# Replacements in an antibody Fv against a ribosomal protein/NADH dehydrogenase domain-containing protein

The antibody covered a mostly helical surface on its target, a eukaryotic ribosomal protein/NADH dehydrogenase domain-containing protein. A helix near the C-terminus, rich in charged residues, ran through the site, flanked by the N-terminal helix and a stretch of strand.

Target sequence: MAWTGTLSRSVKEIRFLFCQSSPASFAAREFVKKNYAEIKSRNPSVPFLVRECSGVQPQLWARYEMGVERCVNLDGLTEAQIDRKLQELAKIGESAKAK

Starting Fv: VH: QVQLVQSGAEVKKPGSSVKVSCKASGGNFRNWGIGWVRQAPGQGLEWVGSVLVDFGTPNYARKFQGRVTITADKSSNIAYMELTSLRFEDTAVYYCARPWGDDGSGGQSTISDPMDVWGQGTTVTVSS VL: QSALTQPPSASGSPGQSVTISCTGTYNDDDYEDFVSWYQQHAGKVPKLMIFEVNRRPSGVPDRFSGSKSGNTASLTVSGLQAEDEADYYCSSETDSVGVYVFGGGTKLTVL

Co-folded model of the target and the binder:
Amino acid sequence: MAWTGTLSRSVKEIRFLFCQSSPASFAAREFVKKNYAEIKSRNPSVPFLVRECSGVQPQLWARYEMGVERCVNLDGLTEAQIDRKLQELAKIGESAKAK
Amino acid sequence: QVQLVQSGAEVKKPGSSVKVSCKASGGNFRNWGIGWVRQAPGQGLEWVGSVLVDFGTPNYARKFQGRVTITADKSSNIAYMELTSLRFEDTAVYYCARPWGDDGSGGQSTISDPMDVWGQGTTVTVSS
Amino acid sequence: QSALTQPPSASGSPGQSVTISCTGTYNDDDYEDFVSWYQQHAGKVPKLMIFEVNRRPSGVPDRFSGSKSGNTASLTVSGLQAEDEADYYCSSETDSVGVYVFGGGTKLTVL
Repeated sequence: MAWTGTLSRSVKEIRFLFCQSSPASFAAREFVKKNYAEIKSRNPSVPFLVRECSGVQPQLWARYEMGVERCVNLDGLTEAQIDRKLQELAKIGESAKAK
Repeated sequence: QVQLVQSGAEVKKPGSSVKVSCKASGGNFRNWGIGWVRQAPGQGLEWVGSVLVDFGTPNYARKFQGRVTITADKSSNIAYMELTSLRFEDTAVYYCARPWGDDGSGGQSTISDPMDVWGQGTTVTVSS
Repeated sequence: QSALTQPPSASGSPGQSVTISCTGTYNDDDYEDFVSWYQQHAGKVPKLMIFEVNRRPSGVPDRFSGSKSGNTASLTVSGLQAEDEADYYCSSETDSVGVYVFGGGTKLTVL
């Protein structure tokens, strides 16, 4: 996944928020389980936080420059769609930089 | 159901400026961007630029660099495109459009998606 | 890459398939290179038909399909119908992230 190398230049922090047991968070749990190590190894300076909260709908947060944040609701998404949402959050950060 | 409603037709003289507005109703721009596309009579679609609403960062086609300013006001859900130093060749219908998938539900769309909701268009006529 | 090339016209008879090409799309080494297709009937606003190379928005018939090979994207309209007569535009991001371009457009005529 060539795009995962862009996180260090595009975001300040990535956060996943999900329920450890609910079916609604299954895809988010599986995405993190399968991809965390690779993404973190390619972007060691970017915090990649995982928060479990009972009853929460699955969410993906990105923090950018100047405290700007974006949230993507992951409910109903597949792992492939979650990958695409994370790619989009990286592209947002790069698009927001001066050209 | 999101709609984009644009300001009315404008007739301008060469060398002047025009500012077109685009208001979201039934939704807002907040999570993504607003893009601007024009179409001269009998011609194809031409991308002008966009703004990332949360950041305020514009992106412009090279052709319009220095003449176009695209802004958005998050509190009013209105985006603007201003084009200066107008020429006859700037006569066109100007559309605003929202990228696919920001429907307010937590979205299935991506930021890189093209425009899925279009305004009705604003005719700008540059004539002396 | 800032230019997308489409044939100026294409035609087919009802029931046939027509393919419209869009050349000059680039694959950014860092990001996926996505292509979109828009349909525009005379006097109407454009309508999104295909995004992310080959995905259809809700309400777009499955006889519209997209593909990409190398730097060329294709829109295929199968089972051609009279209402498919319109202008078709491809669009993609340029080598500058957040900056987009349209192809020159293809007028599809149903014979």

All structures were modelled, and every statement about binding is a prediction from those models, not a measurement. Numbering is sequential along each chain and follows no antibody scheme. Binder residues are marked heavy or light, and residues without a chain label belong to the target.

At the start, heavy Leu52, heavy Phe55 and heavy Thr57 of CDR-H2 covered a largely nonpolar patch formed by target Tyr64, Val68, Ile92, Ser95 and Ala96. CDR-H3 lay against Lys85 and Glu88, while acidic light-chain residues paired with Arg9, Arg84 and Lys91. This design served as the current lead until a mutant surpassed it.

## Heavy L52I

The prediction was that heavy L52I may make the binder less potent than the current lead. Heavy Leu52 had rested against target Ser95 and Ala96, but the mutant could not be placed reliably, so its contacts were unknown. Isoleucine keeps leucine's size and hydrophobicity while branching nearer the backbone, which suggested that shape mattered here. The leucine stayed.

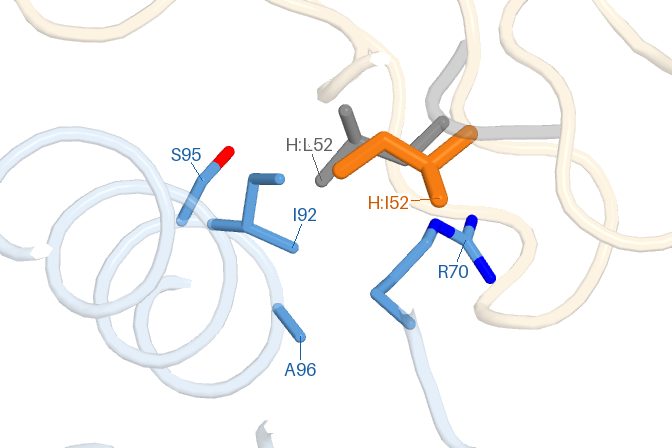
Heavy L52I, with the old side chain in gray, the new one in orange, and target Arg70, Ile92, Ser95 and Ala96 in blue. These views use one predicted model apiece and draw its polar contacts as dashes; the discussion ignores those that don't recur across predictions.

## Heavy L52S + heavy T57W + light E52Q

The predicted effect of heavy L52S + heavy T57W + light E52Q, judged against the current lead, was a large reduction in binding. Beside heavy Leu52, heavy Thr57 had hydrogen-bonded to the Ala96 backbone, while light Glu52 in CDR-L2 had formed a salt bridge with Arg84. No trustworthy pose emerged. Lost packing, tryptophan's bulk or the missing charge could each have contributed, and none of the replacements was kept.

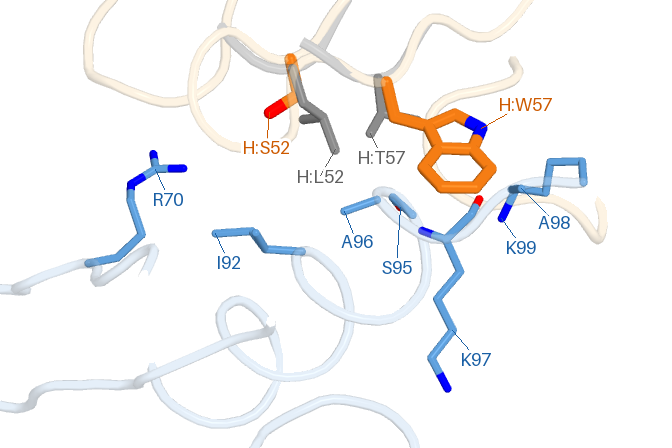
Heavy T57W and heavy L52S, laid onto the earlier design's pose, near target Ile92, Ser95, Ala96 and Lys99.

## Heavy F55W + heavy N59Y

With heavy F55W + heavy N59Y in place, the binder was expected to hold the target more loosely than the current lead did. Heavy Phe55 had nestled among Tyr64, Val68, Ile92 and Ala96, whereas heavy Asn59 had only grazed Ser95 and Lys99. The larger rings may have crowded CDR-H2, but the model was too uncertain to show this. The mutant was dropped.

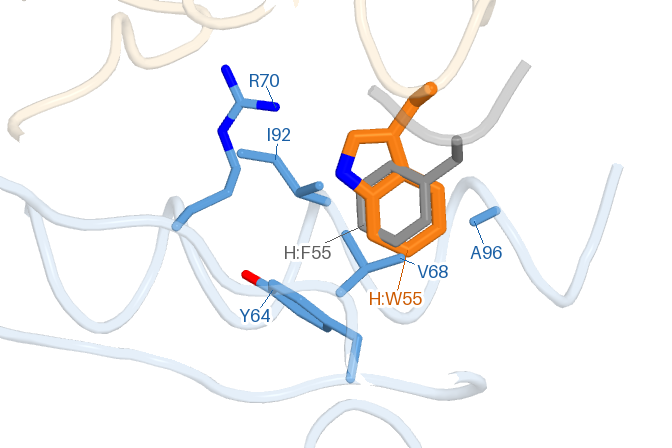
Heavy F55W among target Tyr64, Val68, Arg70, Ile92 and Ala96.

## Light F34I + light G98V

Light F34I + light G98V was flagged for a predicted loss of affinity against the current lead. Light Phe34 in CDR-L1 had leaned on Arg84, and light Gly98 in CDR-L3 had just reached Ser95. An aromatic face suits arginine, and glycine fits turns that valine may strain. Without a dependable pose, neither explanation could be checked, and the pair was set aside.

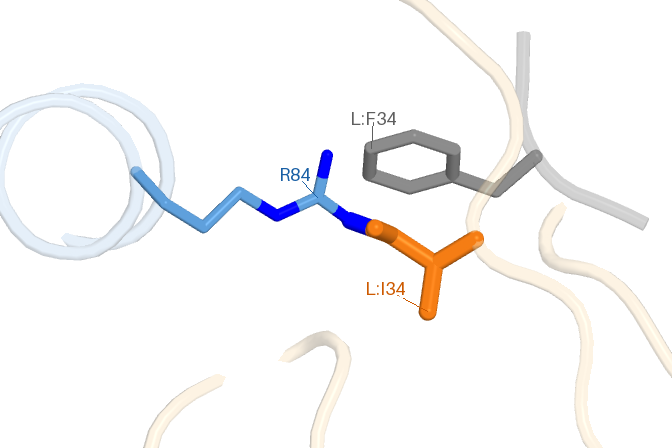
Light F34I beside target Arg84.

## Heavy L52K

The main point about heavy L52K was that it greatly weakened the modelled interaction relative to the current lead. The mutant's placement was unresolved, but the replacement put a charge where heavy Leu52 had covered Ser95 and Ala96. Burying lysine there would plausibly cost more than isoleucine's change of shape. Leucine was again retained.

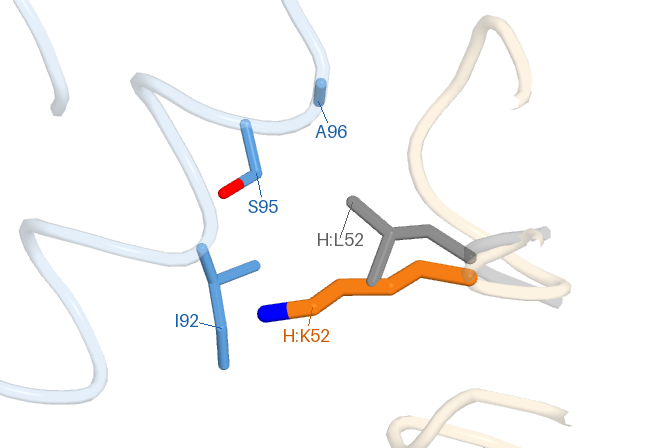
Heavy L52K, laid onto the earlier design's pose, with target Ile92, Ser95 and Ala96.

## Heavy G106A + light Y31R

The set heavy G106A + light Y31R underperformed the current lead in predicted binding. Heavy Gly106 in CDR-H3 had only brushed Val72 and Asn73. Light Tyr31 in CDR-L1 had packed against Thr6, Lys91 and Glu94 and hydrogen-bonded to Glu94. Arginine would remove that ring and bring positive charge near Lys91, though no reliable structure confirmed this and the alanine may also have mattered. Neither was carried forward.

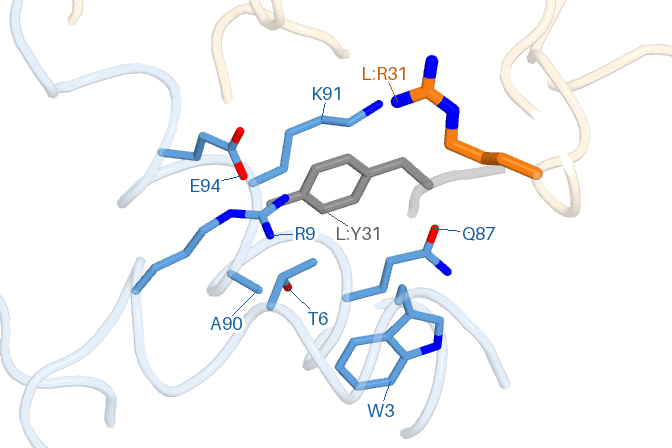
Light Y31R, laid onto the earlier design's pose, near target Trp3, Thr6, Lys91 and Glu94.

## Heavy P58A + heavy T110D

Modelling indicated that heavy P58A + heavy T110D may make the binder more potent than the current lead. Heavy position 58 in CDR-H2 had no lasting target contact before or after. In CDR-H3, heavy Thr110 had packed against and hydrogen-bonded to Glu88, whereas heavy Asp110 merely skimmed Asn73.

The pose shifted. Heavy Asp103 gained a salt bridge with Lys85, light Glu32 gained a backbone hydrogen bond to Lys91, and light Glu52 exchanged its Arg84 salt bridge for a backbone hydrogen bond. The benefit may have come from this resettling, but could not be assigned to either replacement. The mutant became the current lead.

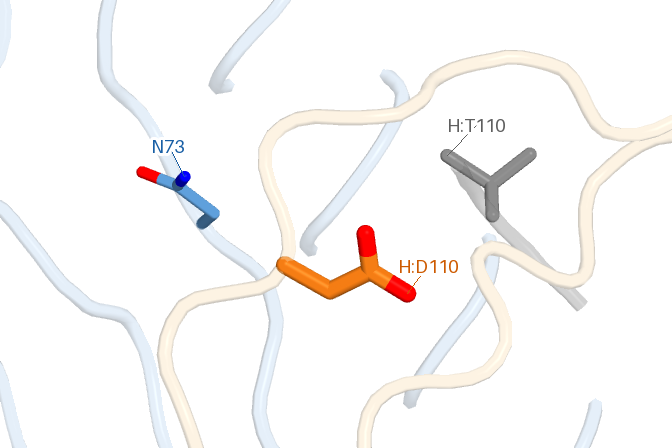
Heavy T110D near target Asn73, with the old binder laid onto the new pose.

## Light V97H

Judged against the current lead, the computed effect of light V97H on binding was an improvement. Light Val97 in CDR-L3 had touched Lys91, Glu94 and Ser95, while light His97 packed only against Glu94. The pose moved again, bringing heavy Leu52 onto Ser95 and giving light Gly98 a backbone hydrogen bond to that serine. Light Glu32 escaped the like charge of Asp83, although heavy Asp103 lost its salt bridge.

A polar ring may have suited this charged stretch of helix better than valine, or helped indirectly through the shift. The replacement joined the current lead.

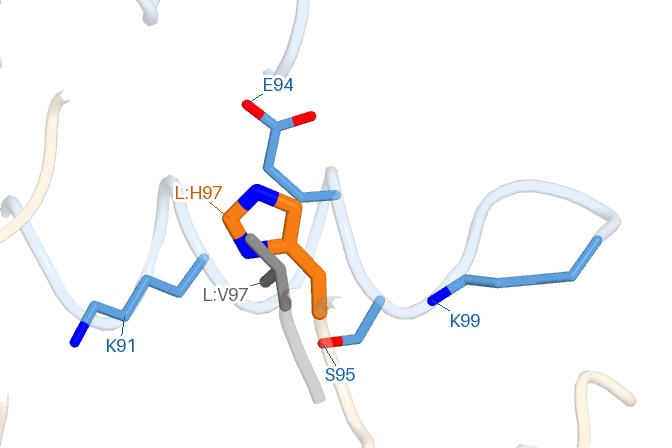
Light V97H with target Lys91, Glu94, Ser95 and Lys99.

## Heavy P99S + heavy P114A + light S96D

Once heavy P99S + heavy P114A + light S96D was introduced, the binder was predicted to bind far more tightly than the current lead. Light Ser96 in CDR-L3 had made no persistent contact, but light Asp96 formed a salt bridge with Lys99 at the target's C-terminus.

Neither heavy position engaged the target steadily, before or after. Elsewhere in CDR-H3, however, heavy Trp100 settled onto Glu88 and Ile92, and heavy Asp110 gained a backbone hydrogen bond to Lys85. The salt bridge from heavy Asp54 to Arg70 and the bond from light Gly98 to Ser95 disappeared. Removing the prolines may have freed the loop to fit better, though that effect could not be separated from the new charge pair. All three replacements were carried forward.

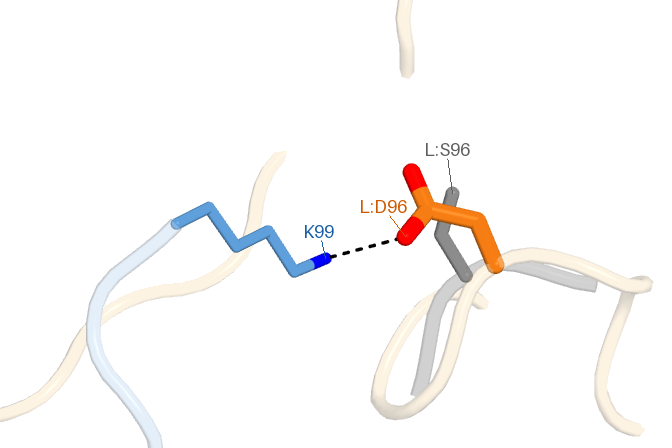
Light S96D beside target Lys99.

## Heavy N31D + heavy W100Q

Heavy N31D + heavy W100Q drew a flag for a large predicted affinity loss against the current lead. In CDR-H1, heavy Asp31 kept the asparagine's backbone hydrogen bond to Arg70 and replaced its packing there with a salt bridge. Heavy Gln100 retained only the Ile92 contact, giving up tryptophan's packing on Glu88 and Lys91 and its backbone bond to Arg70. Heavy Ile111 picked up some packing, but heavy Ser112 lost its hydrogen bond to Glu88. Losing the broad ring seemed the likelier cause, although it was not tested alone. The mutant was discarded.

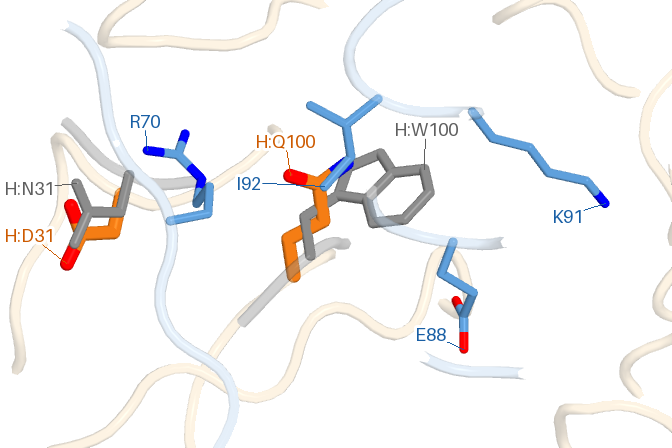
Heavy W100Q and heavy N31D with target Arg70, Glu88, Lys91 and Ile92.

## Heavy T57L + light Y31H

What stood out about heavy T57L + light Y31H was a much weaker computed interaction than the current lead's. Heavy Leu57 lay against Ser95, Ala96 and Lys99 but lacked threonine's hydrogen bond to the Ala96 backbone. Light Tyr31 had spanned both helices, contacting Trp3, Thr6, Ala90, Lys91 and Glu94, with hydrogen bonds to Thr6 and Glu94. The shorter light His31 bonded to Gln87 and packed only there and on Lys91.

The pose shifted, and heavy Leu52 slid from Ser95 and Ala96 to Ile92. Either original side chain may have helped hold the binder in register, and both were retained.

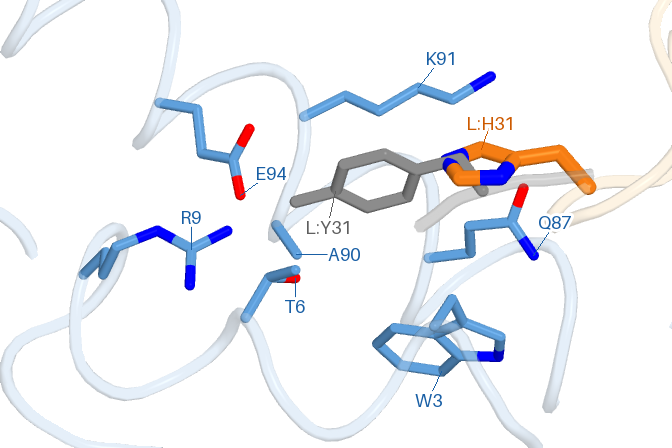
Light Y31H among target Trp3, Thr6, Gln87, Ala90, Lys91 and Glu94.

## Heavy D110T + light H97V

In predicted binding, heavy D110T + light H97V stood far below the current lead. The pair reversed earlier replacements. Heavy Asp110 had by now packed on Val72, hydrogen-bonded to the Asn73 backbone and bonded through its own backbone to Lys85. Heavy Thr110 turned instead to Glu88 and Ile92, and heavy Ile111 lost its hold on Val72 and Lys85.

Light Val97 kept histidine's contacts with Glu94 and Lys99 and added Ser95. The larger rearrangement thus appeared to lie in CDR-H3, but valine had also fared worse than histidine in the earlier single replacement. Neither reversal was kept.

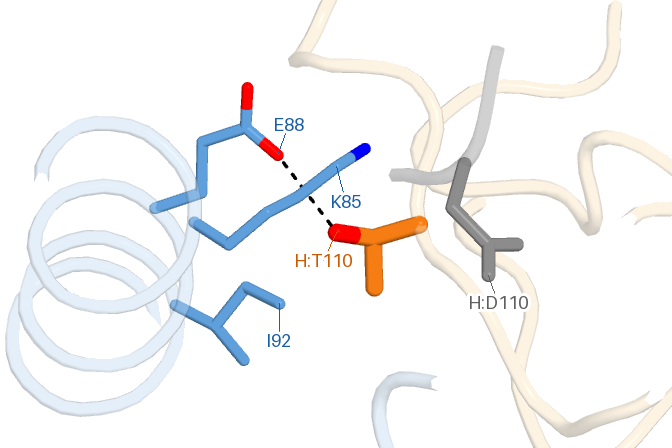
Heavy D110T with target Lys85, Glu88 and Ile92, the old binder laid onto the new pose.

## Heavy L52H + light E93W + light G98N

The model suggested that heavy L52H + light E93W + light G98N may leave the binder far less potent than the current lead. Heavy His52 preserved the packing on Ser95 and Ala96 and added a hydrogen bond to Ser95. Light Glu93 in CDR-L3 had paired with Lys91, whereas light Trp93 found no stable contact. Light Asn98, like the glycine, stayed marginal. The lost salt bridge was a plausible cause, but hydrogen bonds to Thr6, Lys85 and Lys99 also vanished elsewhere, and no replacement was isolated. The current lead stood.

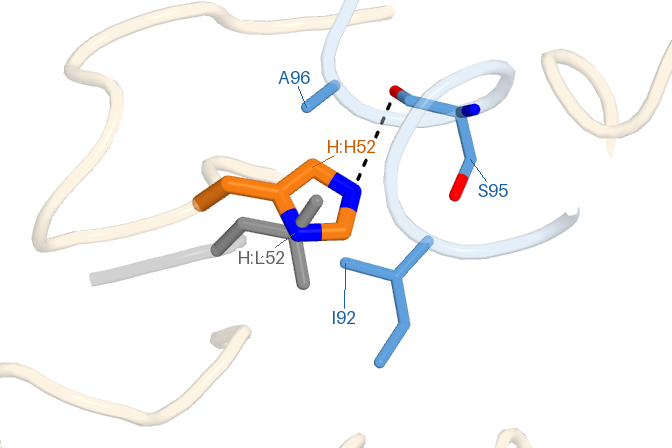
Heavy L52H beside target Ile92, Ser95 and Ala96.

## Heavy N59D

The expected effect of heavy N59D was a large reduction in binding from the current lead. Heavy Asn59 had hydrogen-bonded to both the Ser95 backbone and Lys99. Heavy Asp59 formed a salt bridge with Lys99 but lost the backbone bond, probably because a carboxylate cannot donate a hydrogen bond as an amide can. Although heavy Thr57 took up a bond to the Ser95 backbone, contacts with Lys85, Glu88 and Lys91 were lost further along the helix. The new charge pair apparently did not compensate, and asparagine stayed.

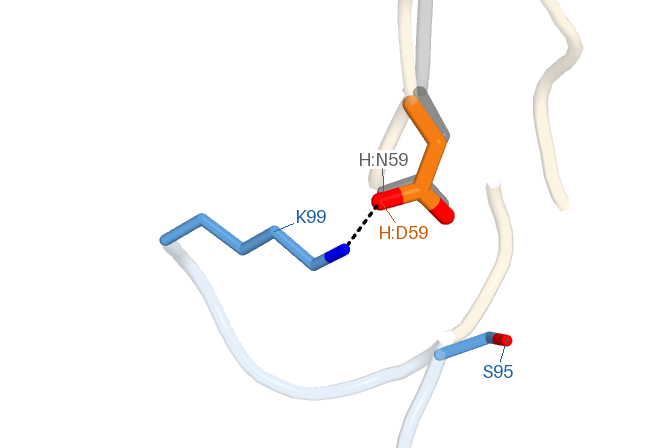
Heavy N59D with target Ser95 and Lys99.

## Heavy D110L + light E52Y

Carrying heavy D110L + light E52Y, the binder was predicted to bind much more loosely than the current lead. Heavy Leu110 still touched Val72 but lacked the aspartate's bonds to Asn73 and Lys85. Light Glu52 had contacted Arg84 and formed a salt bridge with Lys85, despite lying near Glu88, whereas light Tyr52 scarcely reached Val72, Asn73 and Lys85. The pose shifted, parting heavy Asn31 from Arg70 and heavy Trp100 from Glu88. The polar network around Lys85 may have anchored the binder, and the mutant was dropped.

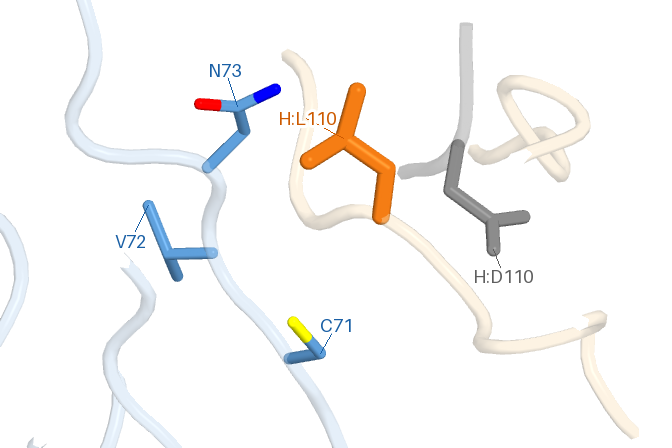
Heavy D110L with target Cys71, Val72 and Asn73, the old binder laid onto the new pose.

## The resulting design

The best design carried heavy P58A + P99S + T110D + P114A and light S96D + V97H. Its predicted binding was far better than that of the starting Fv, and its interface was modelled with confidence.

Final Fv: VH: QVQLVQSGAEVKKPGSSVKVSCKASGGNFRNWGIGWVRQAPGQGLEWVGSVLVDFGTANYARKFQGRVTITADKSSNIAYMELTSLRFEDTAVYYCARSWGDDGSGGQSDISDAMDVWGQGTTVTVSS VL: QSALTQPPSASGSPGQSVTISCTGTYNDDDYEDFVSWYQQHAGKVPKLMIFEVNRRPSGVPDRFSGSKSGNTASLTVSGLQAEDEADYYCSSETDDHGVYVFGGGTKLTVL

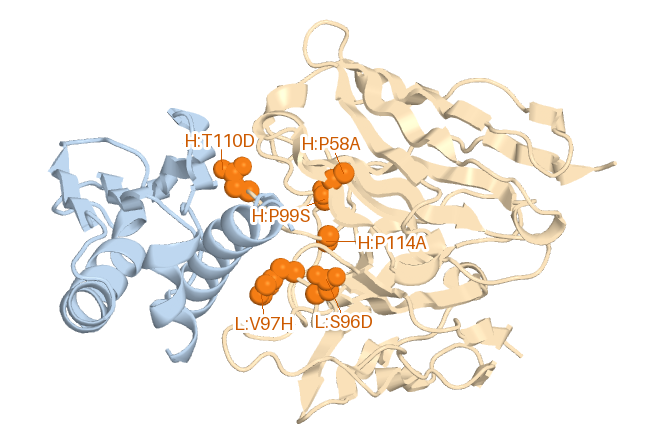
The whole final complex, with the target in pale blue, the binder in pale orange and side chains that differ from the start as orange spheres.

## What this target wanted from a binder

The predictions favored nonpolar side chains of the original shape over the patch around target Ala96, namely heavy Leu52 and heavy Phe55. Beside them, heavy Thr57 and heavy Asn59 supplied neutral hydrogen bonds to the target backbone. Large aromatics covered the helices, with heavy Trp100 across Glu88, Lys91 and Ile92, light Tyr31 between Thr6 and Glu94, and light Phe34 along Arg84 to Lys91.

The target's basic residues were met by acids: light Asp30 at Arg9, light Glu32 at Arg84, light Glu52 at Lys85, light Glu93 at Lys91 and light Asp96 at Lys99. The models also favored light His97 and, as parts of combined changes, heavy Asp110 against the strand and the removal of prolines at heavy positions 58, 99 and 114.

The clearest choices to avoid were isoleucine or lysine at heavy 52 and aspartate at heavy 59, each tested alone. Combined mutants also argued, less directly, against replacing the interface aromatics or removing the paired acids. A new salt bridge did not guarantee better predicted binding, so each was best judged alongside the packing and hydrogen bonds that changed with it.